Biochemist: Which surface of the target, a DUF2384 domain-containing protein from a Solirubrobacterales bacterium, does this nanobody cover?

Structural biologist: A largely helical patch of leucines and alanines, bordered by loops and polar residues. All the structures and binding effects here are computed rather than measured.

Biochemist: The target sequence is: MTLTEVGQSETTFAGRLAAAALGSGVGLVDLERLLPVSERTLRRWLDGETNPRPRDRERALEVIVVLEELARVFKPEGAAIWLFAPNPAFDFAKPADLLTEGRYLEVIGAIEAMGEGVFV

The starting binder, our first baseline, is: QVQLVESGGGLVQAGASLRLSCAASGSTFSSILYSMGWYRQAPGKQRELVAAIFGGNIFTNYADSVKGRFTISRDRAKNMVYLQMNSLKPEDTAVYYCNFKEAKKSVQYDSWGQGTQVTVSS

The two are predicted to dock like this:
Amino acid sequence: MTLTEVGQSETTFAGRLAAAALGSGVGLVDLERLLPVSERTLRRWLDGETNPRPRDRERALEVIVVLEELARVFKPEGAAIWLFAPNPAFDFAKPADLLTEGRYLEVIGAIEAMGEGVFV
Amino acid sequence: QVQLVESGGGLVQAGASLRLSCAASGSTFSSILYSMGWYRQAPGKQRELVAAIFGGNIFTNYADSVKGRFTISRDRAKNMVYLQMNSLKPEDTAVYYCNFKEAKKSVQYDSWGQGTQVTVSS
Repeated sequence: MTLTEVGQSETTFAGRLAAAALGSGVGLVDLERLLPVSERTLRRWLDGETNPRPRDRERALEVIVVLEELARVFKPEGAAIWLFAPNPAFDFAKPADLLTEGRYLEVIGAIEAMGEGVFV
Repeated sequence: QVQLVESGGGLVQAGASLRLSCAASGSTFSSILYSMGWYRQAPGKQRELVAAIFGGNIFTNYADSVKGRFTISRDRAKNMVYLQMNSLKPEDTAVYYCNFKEAKKSVQYDSWGQGTQVTVSS
């Protein structure tokens, strides 16, 4: 049982985001780089003070899913390194940059391949 | 760095209750991205999550095997976390560890207590 697996049973948006970030090993700076919102807005989401607008919520949910999948495959130290390092599978683009470009399906596919024992 | 000290473990009969306590100290809790929780490890098994609190008690999670029997709670003023364990079973026998995870900027801190033994006799 991992932190993110337990976090699915009683979930607010803020709780799911926190569990995914903590389970995958990313920090506030990393989330700010992945999401199109200010640090102040992100803190308010995590504190439960505000809910994201529909557009921001959609992007945040994509990031949450990616972080949850990374937590299945990596120890916390590895997920952030993988996200922010140039990757040969993406012509040396960073997976985080693909996420900001809206290409999250390619990122998920690569993570799923690693979970099946196929390196990318 | 956060220091964690567990207490409240012991030997009890099946069906009994125990309350574990974890005292946290250090210059922490300024981040809103953190969790406090309890893990347990039985002989020959991997350490597993039992229960966790995220943020300021906004959200709690439990392992399926303890739902309805265990309750995690926190006293922010005293920097304490508690695990109330009711209807204990022999399968709950393990060393219970308090854990604190905190994310600051791009670094996560992961602190563990020394553990407290819980033994449930049949």

Numbering runs sequentially along each chain, with no antibody scheme. Binder I32, in CDR1, lies against target R43 and L46. Would the I32V mutant be preferred over the baseline?

Structural biologist: No, neither is predicted to bind better, so the baseline stays. Valine reaches the same two residues, which probably makes the missing carbon tolerable.

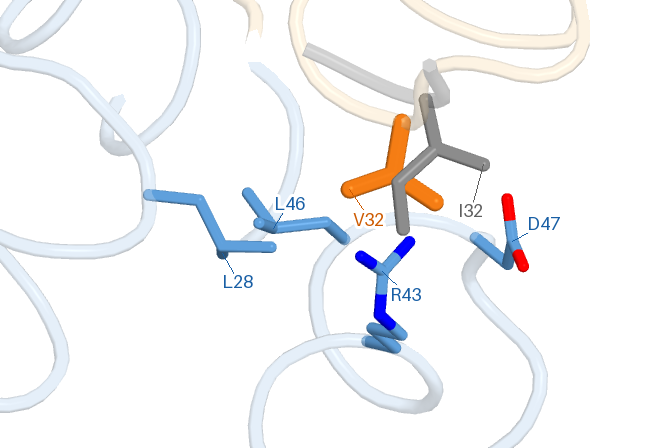
I32V near target L28, R43, L46 and D47, with the old side chain gray, the new one orange and target residues blue. In every panel, a dashed line is a polar contact in that particular model; a bond that most other predictions lack is treated as absent in the text.

Biochemist: Binder K105, in CDR3, makes backbone hydrogen bonds with target L28 and V29 and rests on V29. What is the impact of K105L?

Structural biologist: Predicted binding strength decreases, and we keep lysine. The mutant has no reliable placement on the target. Leucine has the same backbone groups, so lysine's length or charge may matter.

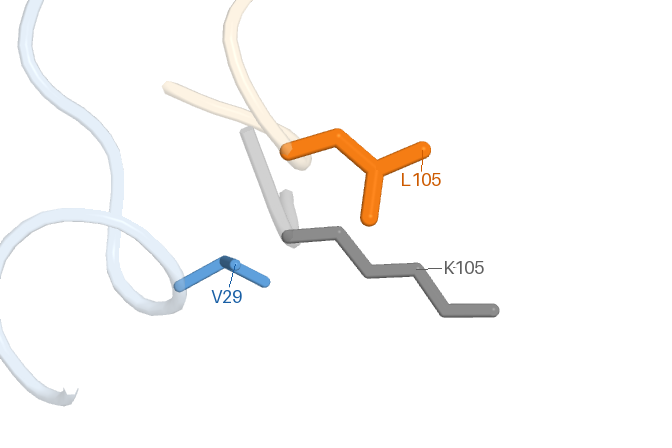
K105L beside target V29.

Biochemist: Binder A52, in CDR2, has no consistent target contact. If the binder carried A52M+K105L, would binding get stronger?

Structural biologist: No, it is expected to weaken, again without a dependable binding position. K105L does that alone, so we learn only that methionine fails to rescue it.

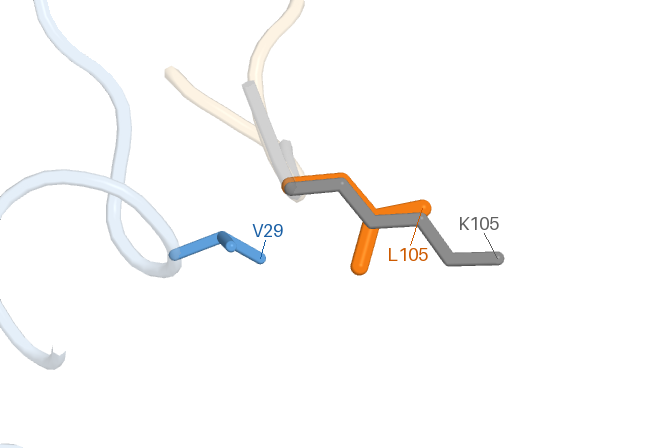
K105L, from the double mutant, beside target V29.

Biochemist: Binder N61, in CDR2, hydrogen-bonds to target S9. Would N61L be preferred?

Structural biologist: Yes, it is predicted to bind better and becomes the baseline. Leucine settles against target G7 and E10. Binder L49, in the framework, also gains a backbone hydrogen bond with target M1, and binder K101 meets target L22. Nonpolar packing along the target's N-terminal stretch seems worth more than an exposed hydrogen bond.

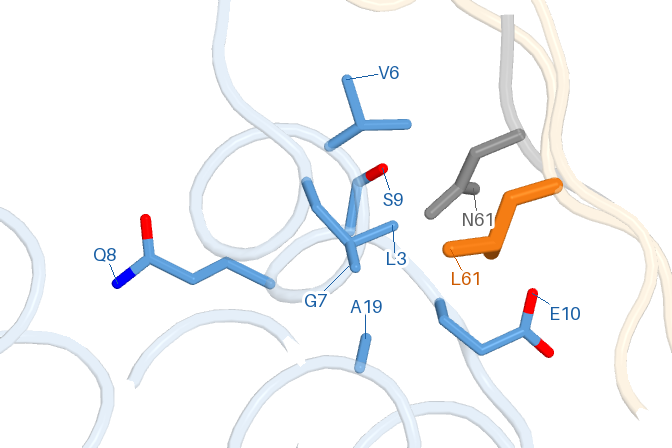
N61L among target L3, V6, G7, S9 and E10.

Biochemist: Binder S106, in CDR3, makes no lasting contact. What does S106G do?

Structural biologist: Computed binding strength decreases, so serine stays. Glycine only grazes target D30, while binder K104 and K105 lose their backbone hydrogen bonds to target L28. Extra flexibility may loosen that pairing.

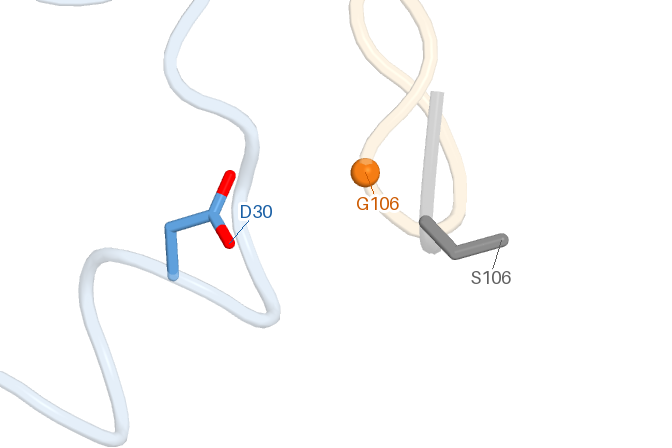
S106G near target D30.

Biochemist: That neighbouring K104 bonds to target L28 through its backbone. Would K104P strengthen binding?

Structural biologist: No, the prediction is weaker binding, and the baseline holds. Proline merely brushes target G25 and G27. The L28 bond disappears, as does the one between binder K105 and target V29. Proline lacks an amide hydrogen and restricts the backbone, and either could spoil the pairing.

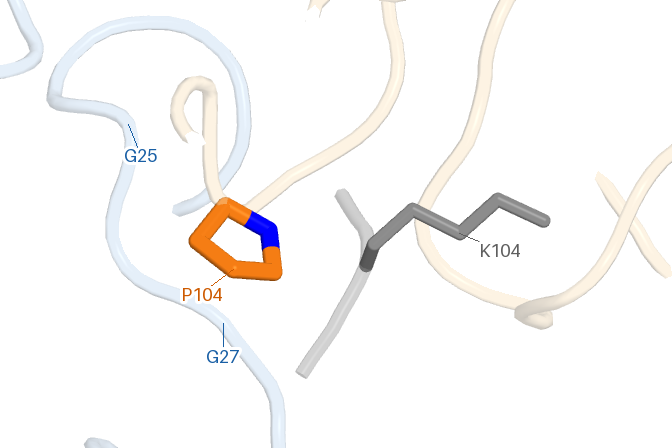
K104P near target G25 and G27, with the old binder overlaid on the new pose.

Biochemist: Binder S35, in CDR1, lightly touches target L22, and binder K105 pairs with target L28 and V29. Would S35G+K105R be preferred?

Structural biologist: Yes, it binds better in the model, and both mutations join the baseline. Glycine still hardly touches L22. Arginine keeps the backbone bonds and adds salt bridges to target E32 and E39, while binder I32 gains target L42. Arginine's reach plausibly suits those acids, but this mutant cannot apportion the credit.

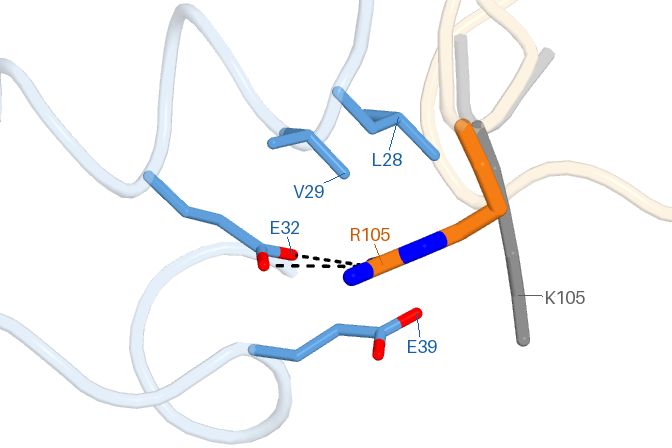
K105R with target L28, V29, E32 and E39.

Biochemist: Binder N57, in CDR2, has no regular partner in this baseline. What is the impact of N57E?

Structural biologist: Predicted binding strength falls sharply, so we retain asparagine. Glutamate lies against target T12 and G48, but the binder shifts, losing contacts with target M1, L42 and L46. A negative charge near target D47 may be unwelcome.

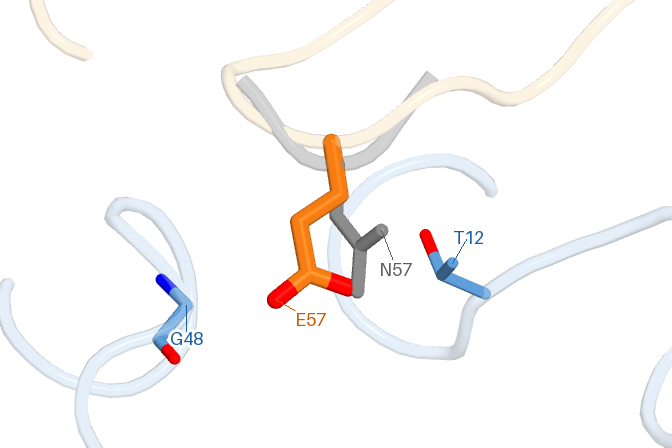
N57E near target T12 and G48, with the old binder overlaid on the new pose.

Biochemist: Next door, binder G56 also lacks a stable contact. Would G56F make binding stronger?

Structural biologist: No, it is expected to get much weaker, and glycine stays. The ring meets target D47, but the binder moves and its L49 lets go of target M1 and L3. The loop may need glycine's small size or backbone freedom.

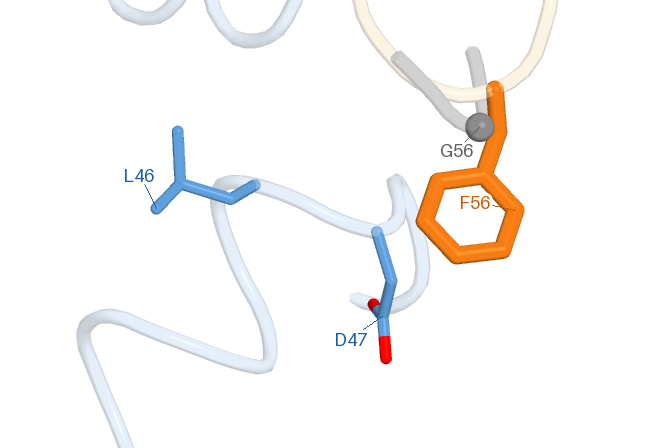
G56F near target L46 and D47, with the old binder overlaid on the new pose.

Biochemist: Binder F59, in CDR2, currently rests on target A14, D47 and G48. Would F59Y be preferred?

Structural biologist: No, the baseline is predicted to bind far better. Tyrosine sits against target G15, R16 and A19 instead. The binder is displaced, and its I32 loses target L28 and L42. Perhaps a rigid ring lengthened by a hydroxyl cannot fit the original spot.

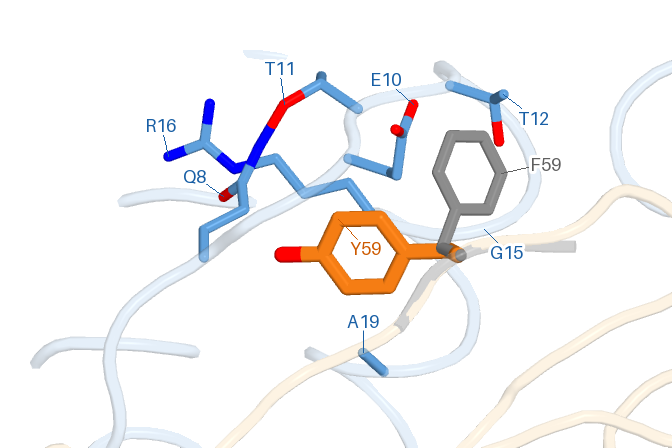
F59Y near target G15, R16 and A19, with the old binder overlaid on the new pose.

Biochemist: And what is the impact of F59Q, replacing that same ring?

Structural biologist: Computed binding strength increases, making this the baseline. Glutamine hydrogen-bonds to target T12 and lies over G15. This edge apparently welcomes a polar group on a slim, flexible side chain.

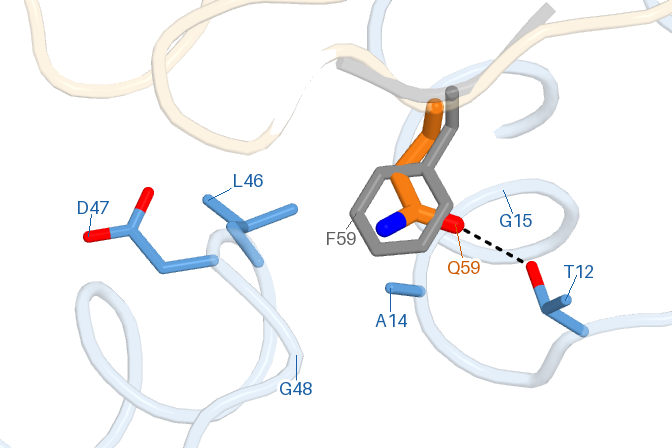
F59Q among target T12, A14, G15, D47 and G48.

Biochemist: Binder G35 just brushes target L22. If the binder carried the reversion G35S, would binding get stronger?

Structural biologist: No, it is predicted to weaken greatly, so glycine remains. Serine touches L22 just as lightly, yet binder I32 loses target L42, and binder A103 loses target L28. This isolates a contribution from glycine. Its own contacts do not explain it, though it may let the surrounding loops settle.

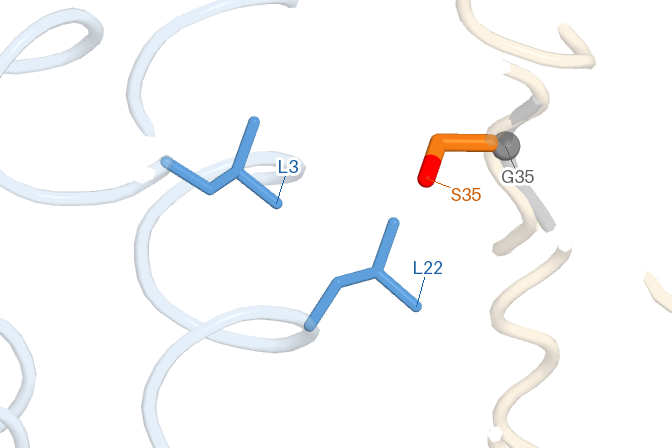
G35S near target L3 and L22.

Biochemist: Binder Q108, in CDR3, hydrogen-bonds to the backbone of target A21 and V26 and lies against L22 and G25. Would Q108L be preferred?

Structural biologist: No, the modelled binding is far worse, and glutamine stays. Leucine touches target G25 and P76 but cannot make those side-chain hydrogen bonds. Binder Q59 also loses its bond to target T12. The glutamine amide probably anchors the binder by satisfying the target's backbone.

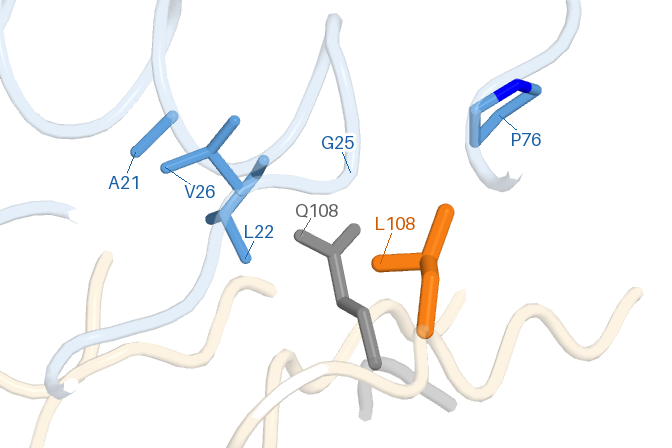
Q108L among target A21, L22, G25, V26 and P76.

Biochemist: Binder I32 now contacts target L28, L42, R43 and L46, while binder R105 pairs with target L28 and V29 and rests on V29. What does I32V+R105T do?

Structural biologist: Predicted binding strength drops steeply, and neither mutation is kept. Valine retains only R43, threonine just skims target G27 through D30, and binder K104 loses its backbone bond. Both sites seem loosened, but the pair alone cannot tell us which mutation is responsible.

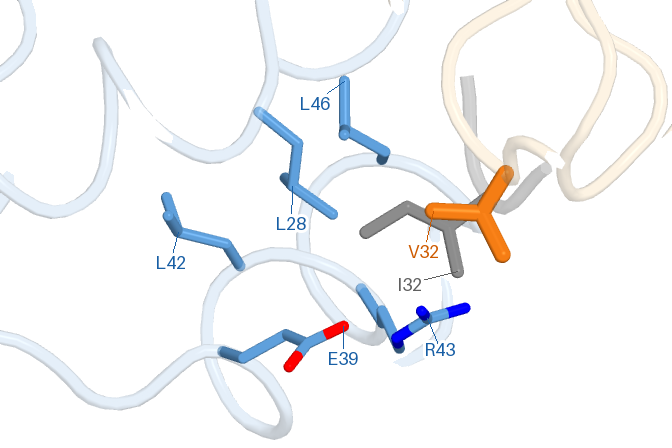
I32V, from the double mutant, near target L28, L42, R43 and L46.

Biochemist: With R105T alone, would binding get stronger?

Structural biologist: No, it is expected to be much weaker even without the valine, so arginine stays. Threonine keeps both backbone bonds but no longer rests on target V29, and binder L33 and A103 lose target L28. As with leucine, the likely shortfall is length and positive charge. The salt bridges to target E32 and E39 do not appear consistently in the baseline, though, so I would not credit charge alone.

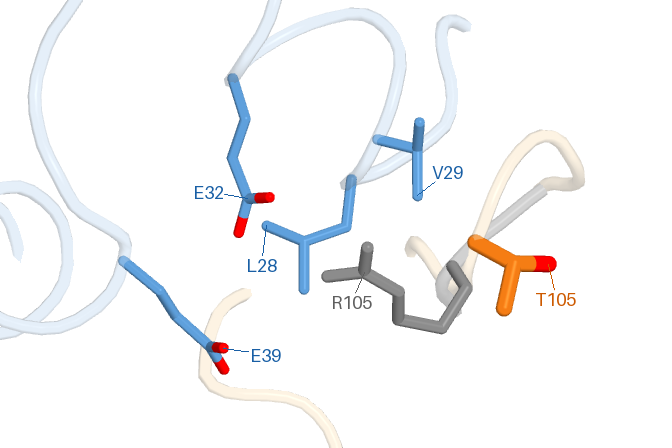
R105T with target L28, V29, E32 and E39.

Biochemist: Would I32L, at that binder position facing target L28, L42, R43 and L46, be preferred?

Structural biologist: No, the baseline is predicted to bind better. Leucine keeps the other contacts but misses L42. The two side chains are isomers, so branching probably decides the fit.

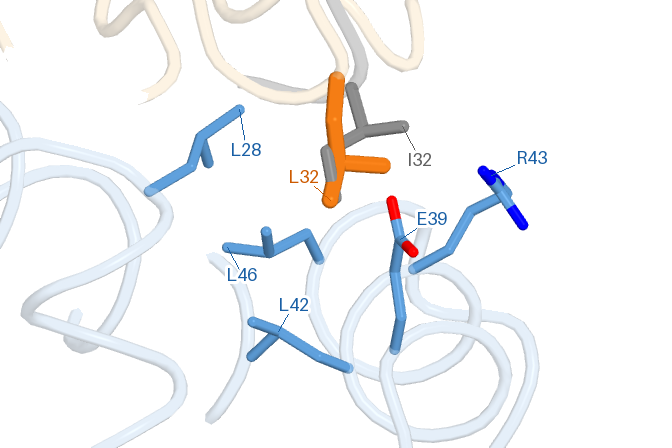
I32L among target L28, L42, R43 and L46.

Biochemist: Which design is best overall?

Structural biologist: The one carrying S35G+F59Q+N61L+K105R. It is predicted to bind far better than the start, with moderate confidence in the modelled interface. Its sequence is: QVQLVESGGGLVQAGASLRLSCAASGSTFSSILYGMGWYRQAPGKQRELVAAIFGGNIQTLYADSVKGRFTISRDRAKNMVYLQMNSLKPEDTAVYYCNFKEAKRSVQYDSWGQGTQVTVSS

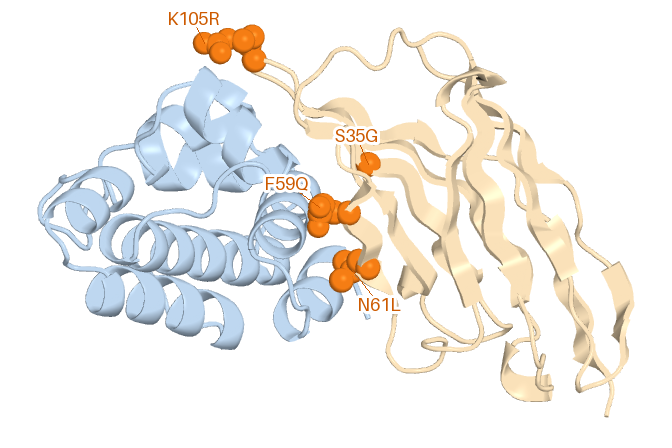
The final complex, with the target pale blue, the binder pale orange and side chains that differ from the start as orange spheres.

Biochemist: So what does this target want from a binder?

Structural biologist: The predictions favor a nonpolar core, with binder I32, L33 and F54 covering target A18, A19, L22, L28, L42 and L46, although L33 and F54 are not varied here. At binder position 32, isoleucine beats leucine, while valine ties in the starting design. Binder L49 and L61 extend the packing along the target's N-terminal stretch.

Around that core, they favor binder glutamines at 59 and 108, bonding to target T12 and to the backbone of target A21 and V26. Binder positions 104 and 105 should pair with the backbone of target L28 and V29, with a long, positive side chain at 105. Binder position 35 does better as glycine.

In the binder, they argue against proline at 104, leucine or threonine at 105, glycine at 106 and leucine at 108. In CDR2, they disfavor phenylalanine at 56, glutamate at 57 and tyrosine at 59, each of which finds new contacts but shifts the whole binder.